# Design review: a nanobody against FliS

The target was the flagellar secretion chaperone FliS from Chloroflexota.

Target sequence: MKLPNPYQQYQATQIQTASTGELVLLLYDGAVRFLSRAQAALAERRLDDASADLVRAQEIVLELVAGLDLERGGALAANLRELYLFIYKTLLEANLRKDGTAIATALRLLEPVRSAWQAVVRGEAEAVQPARGGMVA

Starting nanobody, numbered sequentially rather than by an antibody scheme: EVQLVESGGGLVQAGESLRLSCAASGSRFLFILMGWYRQPPGKQREGVAAIDFPGKIKYAESVKGRFAISKANAKNTVYLQMNSLRPEDTAVYYCKVSQLRGDYWGQGTQVTVSS

Every structure here was computed, and every statement about binding was inferred from those models, with nothing measured.

## 1. L100S

Leu100, in the nanobody's CDR3, lay among target residues Leu23, Val24, Leu27, Glu63, Leu64 and Gly67. Replacing it with serine was predicted to weaken binding, and the starting design was retained. The mutant could not be placed reliably on FliS, probably because a small hydroxyl side chain could not fill this largely hydrophobic site.

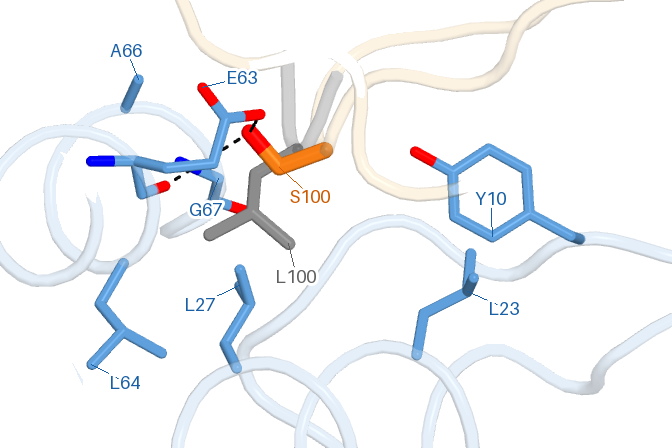
L100S, with the old side chain in gray, the new one in orange and target residues, including Leu23, Leu27 and Leu64, in blue. In every panel, a dashed line is a polar contact in that particular model; some don't hold up in repeat predictions, and the text doesn't count them.

## 2. L100K

The same leucine, seated against the target's helices, became lysine. Predicted affinity fell, and the mutation was dropped. Lys100 held on to target Val24 alone. Elsewhere, nanobody Phe53 lost target Leu27, while Leu30 and Pro54 reached target Ile60 and Gly30, respectively. Burying a charge among leucines was likely unfavorable.

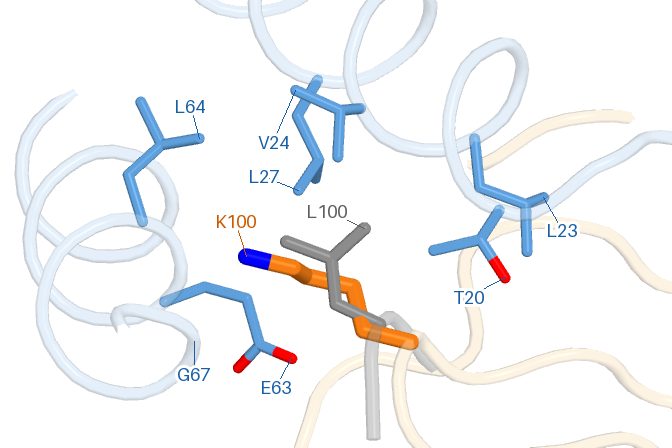
L100K beside target Leu23, Val24, Leu27 and Glu63.

## 3. L100N

Asparagine, close to leucine in size, took the place of Leu100 at that hydrophobic site. The modelled interaction got much weaker than the starting design's, so leucine stayed. No dependable binding arrangement emerged. Together with serine and lysine, this suggested that the site needed nonpolar character as well as bulk.

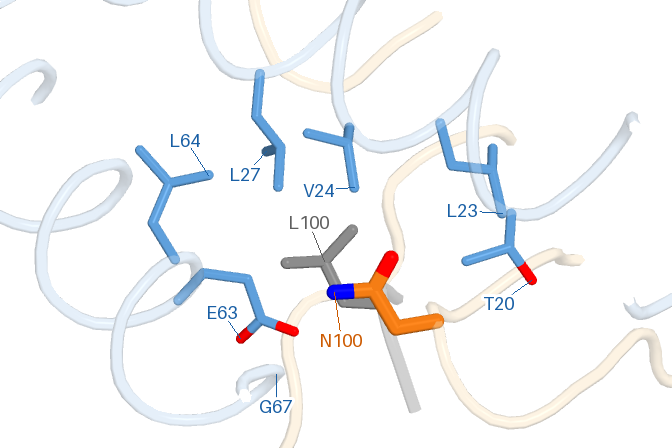
L100N with target Leu23, Val24, Leu27 and Leu64.

## 4. F29V

Phe29 in CDR1, which rested against target Leu62, Glu63 and Ala66, was trimmed to valine. Predicted binding hardly changed, and the starting design remained the best so far. Val29 made no consistent contact, although nanobody Leu30 gained target Ile60 and Tyr37 gained target Ile15. Either the ring contributed little or those gains offset its loss.

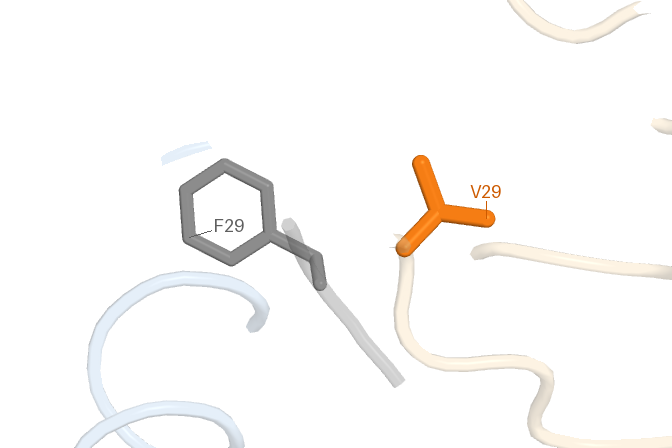
F29V, with the old binder laid onto the new pose and no target residue near enough to draw.

## 5. D103S

Serine replaced CDR3 residue Asp103, which only grazed target Thr17. This was predicted to strengthen binding, and the mutant became the best design so far. Ser103 had no lasting contact with FliS, but nanobody Ile32 now reached target Glu63. The benefit was probably indirect, perhaps through loop shape or the removal of a negative charge.

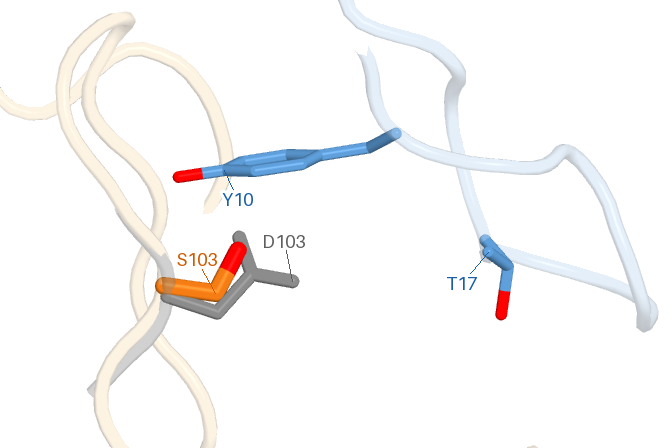
D103S with target Tyr10 and Thr17.

## 6. P54L

With D103S in place, CDR2 residue Pro54, which brushed target Arg33, was changed to leucine. Predicted affinity rose, and P54L was carried forward. Leu54 settled against target Leu26, Gly30 and Phe34. Glycine leaves a hollow on a helix surface, and the longer nonpolar side chain plausibly covered it, though removing proline may also have freed the backbone.

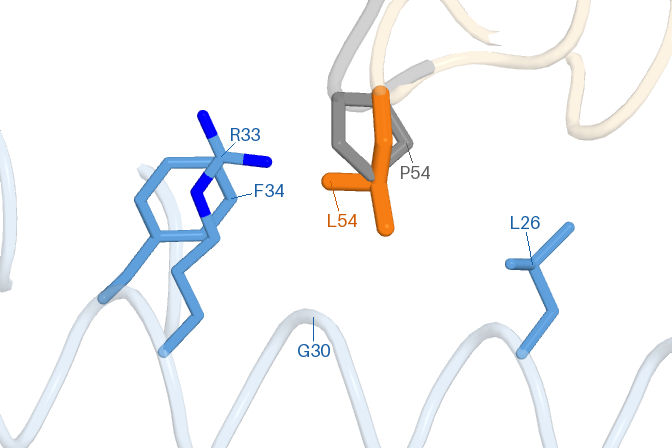
P54L beside target Leu26, Gly30, Arg33 and Phe34.

## 7. L30F

Leu30 in CDR1, then touching target Ile60, was enlarged to phenylalanine. The mutation was expected to hurt binding and was set aside. Phe30 contacted target Leu27, Ile60 and Glu63, while its neighbor Phe29 lost target Leu62, Glu63 and Ala66. The ring may have crowded the loop, since F29V had shed those same contacts without a net penalty.

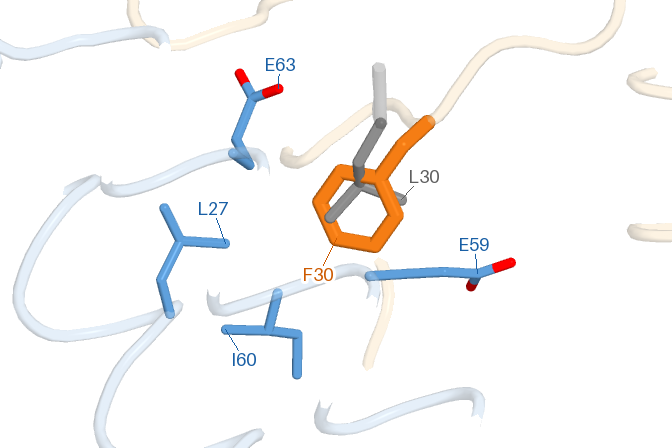
L30F with target Leu27, Glu59, Ile60 and Glu63.

## 8. A50V, D52Y and Y59F

This mutant combined A50V, D52Y and Y59F in CDR2. Ala50 and Tyr59 had skimmed target Ile15, and Asp52 had lain against target Leu26. The modelled interaction was about as strong as before, so none was adopted.

Val50 met target Thr17, and Phe59 stayed marginal. Tyr52 contacted target Ala18, Leu23 and Leu26 and hydrogen-bonded to the Ala18 backbone. Nanobody Leu33 gained target Thr17, Lys58 bonded to the backbone of target Gln16, and Phe29 lost target Glu63. The added contacts did not explain the flat result, and opposing effects could have been hidden in the combination.

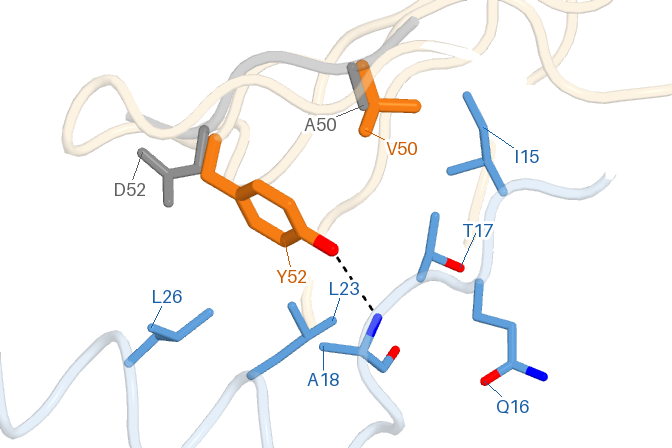
D52Y and A50V with target Thr17, Ala18, Leu23 and Leu26.

## 9. L30I

Nanobody Leu30, still against target Ile60, became its isomer isoleucine. Predicted affinity held level, and leucine was kept. In a shifted pose, Ile30 touched target Ile60 and Glu63, bonding to the latter through its own backbone, and Ser98 met target Leu23. Target Glu63 lost its contact with nanobody Ile32 and its hydrogen bond to the Leu100 backbone, and Phe29 left target Leu62. The gains and losses apparently balanced.

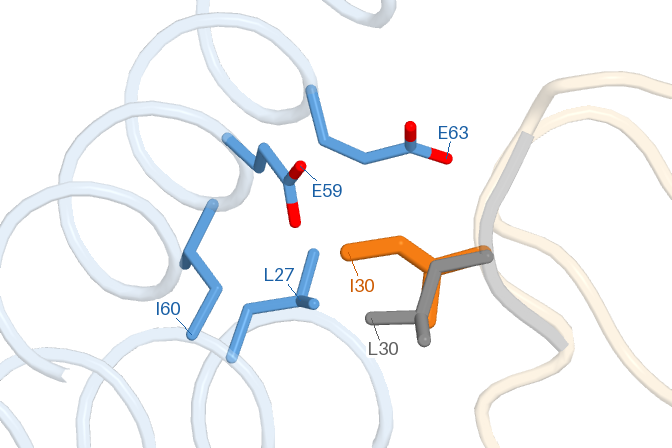
L30I near target Leu27, Ile60 and Glu63, with the old binder laid onto the new pose.

## 10. F29H, L33I and S98D

F29H and L33I in CDR1 were made together with S98D in CDR3. Phe29 had covered target Leu62, Glu63 and Ala66, whereas Leu33 and Ser98 had only just reached target Ala18 and Leu23, respectively. The combination was predicted to improve binding, and all three joined D103S and P54L in the best design so far.

His29 retained target Leu62 and Ala66, Ile33 pressed against target Leu23 and Leu26, and Asp98 also met Leu23. Fuller coverage of these leucines was a plausible cause, but no mutation was tested alone, so none could be given the credit.

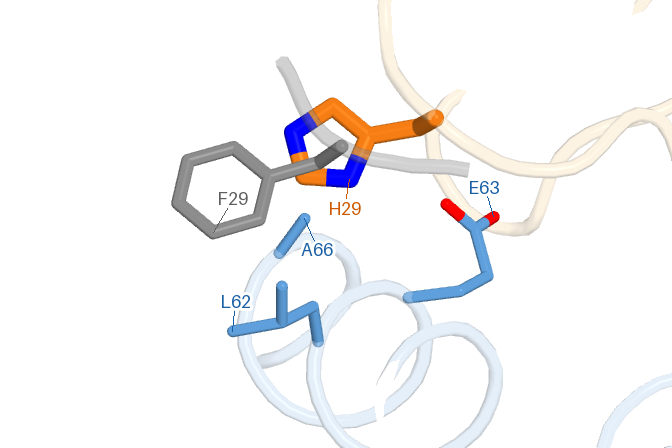
F29H beside target Leu62, Glu63 and Ala66.

## 11. K96R

Lys96 in CDR3, hydrogen-bonded to target Thr17, was exchanged for arginine. The swap was expected neither to help nor to hurt, and it was not retained. Arg96 touched Thr17 without the bond, suggesting that simple contact with this target loop was enough.

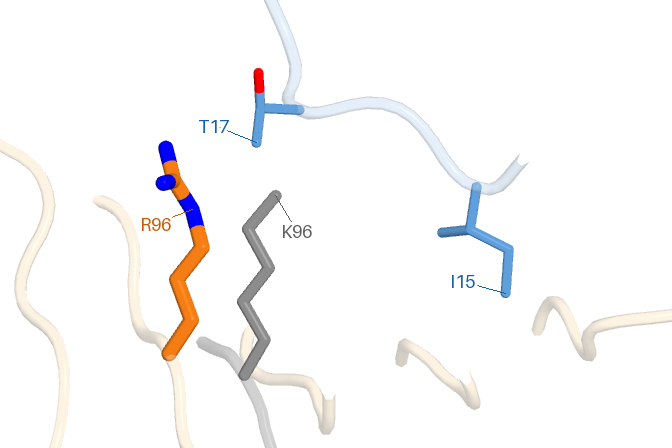
K96R with target Ile15 and Thr17.

## 12. Y59M

Methionine replaced CDR2 residue Tyr59, which by then had no persistent contact with FliS. With predicted affinity essentially unchanged, the best design so far stood. Met59 merely brushed target Ile15, probably burying too little surface to matter.

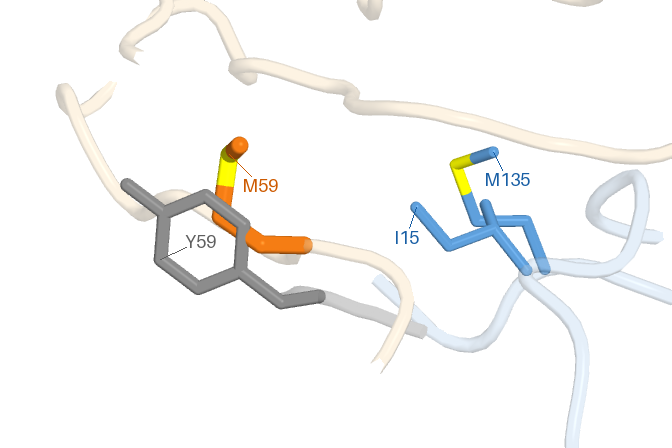
Y59M with target Ile15 and Met135.

## 13. Y59N

The same unengaged tyrosine became a small, polar asparagine. Modelled binding stayed much the same, and Tyr59 remained. The pose shifted, leaving Asn59 at the fringe of target Thr13 and Ile15. Tolerance of such different side chains suggested a peripheral position.

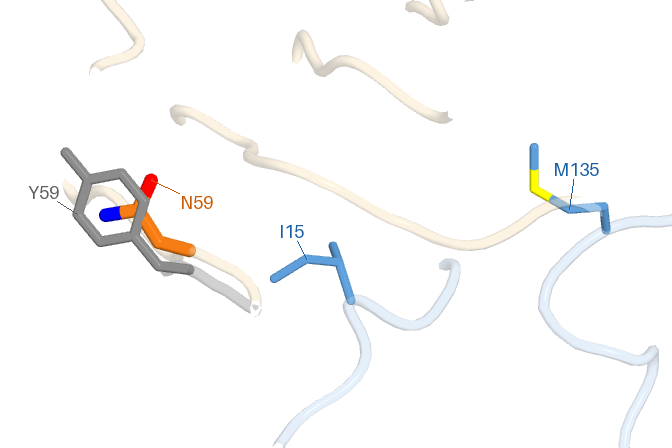
Y59N with target Ile15 and Met135.

## 14. I32L

Ile32 in CDR1, which spanned target Leu23, Leu26, Leu27 and Glu63, was changed to leucine. No appreciable change in binding was predicted, so isoleucine was kept. Leu32 retained only target Leu23 and Leu27 as the pose moved. Nanobody His29 traded target Leu62 and Ala66 for contact and a hydrogen bond with Glu63, which also bonded to the nanobody's Leu30 backbone. Phe53 lost target Gly30. The new polar interactions may have compensated for the reduced packing.

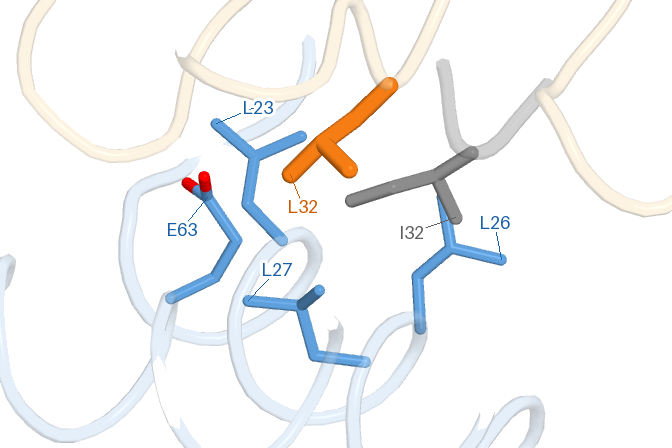
I32L among target Leu23, Leu26, Leu27 and Glu63.

## 15. F53W

Tryptophan replaced CDR2 residue Phe53, whose ring lay over target Leu26, Leu27, Gly30 and Ile60. This was predicted to impair binding, and the mutant was discarded. Trp53 kept those partners, added target Phe34 and hydrogen-bonded to the Leu26 backbone. However, the pose shifted: nanobody His29 lost target Leu62 and Ala66, and target Glu63 engaged nanobody Leu30 while losing its bond to the Leu100 backbone. Similar rearrangements had been tolerated in other mutants, so the contacts gave no full explanation. The larger ring may simply have fitted less comfortably.

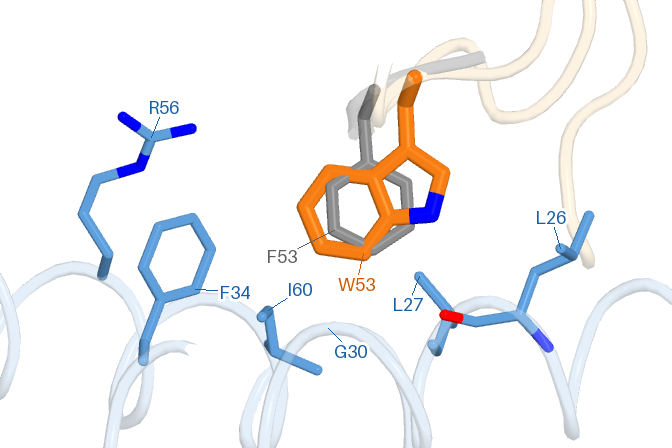
F53W with target Leu26, Leu27, Gly30, Phe34 and Ile60.

## 16. K96Y

Nanobody Lys96, the hydrogen-bond partner of target Thr17, became tyrosine. The modelled interaction was comparable in strength, and lysine stayed. Tyr96 and nanobody Trp105 both leaned on Thr17. Neither the charge nor the hydrogen bond appeared essential when other contacts took their place.

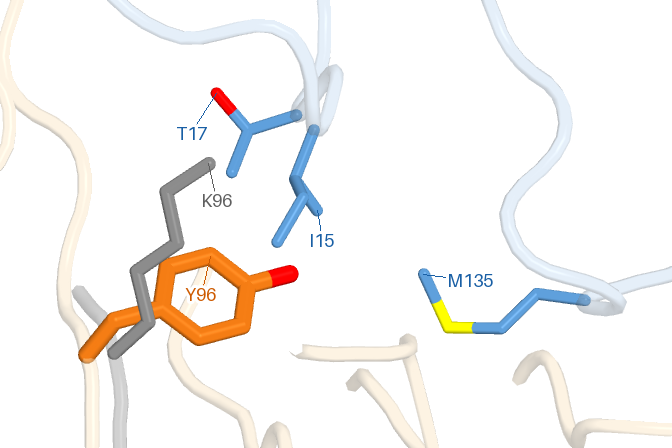
K96Y with target Ile15, Thr17 and Met135.

## The final design

The best design overall was mutant 10, carrying F29H, L33I, P54L, S98D and D103S. It was predicted to bind far more strongly than the starting nanobody, and its interface was modelled with confidence.

Final sequence: EVQLVESGGGLVQAGESLRLSCAASGSRHLFIIMGWYRQPPGKQREGVAAIDFLGKIKYAESVKGRFAISKANAKNTVYLQMNSLRPEDTAVYYCKVDQLRGSYWGQGTQVTVSS

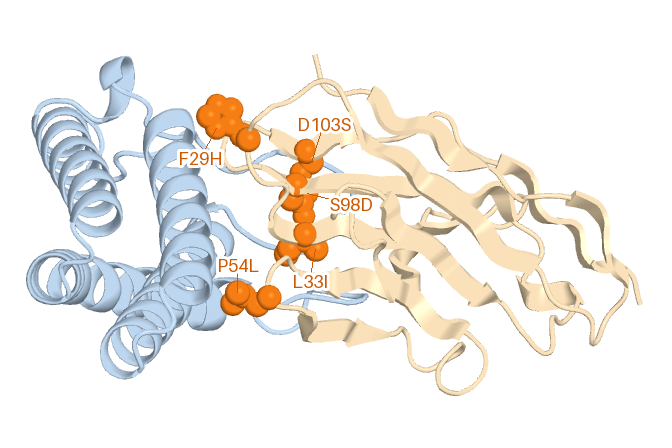
The final complex, with FliS in pale blue, the nanobody in pale orange and side chains that differ from the start as orange spheres.

## What FliS wants from a binder

The predictions favored nonpolar coverage of the target's helical surface around Leu23, Leu26, Leu27, Gly30, Phe34, Ile60 and Leu64. On the nanobody, that meant leucine at 100, phenylalanine at 53, leucine rather than proline at 54, and isoleucine or leucine at 30 and 32. Serine was preferred to aspartate at 103, and His29, Ile33 and Asp98 were favored as a set.

Positions 29, 59 and 96 tolerated varied side chains, and extra contacts with the target loop around Thr17 brought no clear predicted gain. The models argued against polar or charged residues at 100 and against enlarging Leu30 to phenylalanine or Phe53 to tryptophan, even though both larger side chains touched more of the target.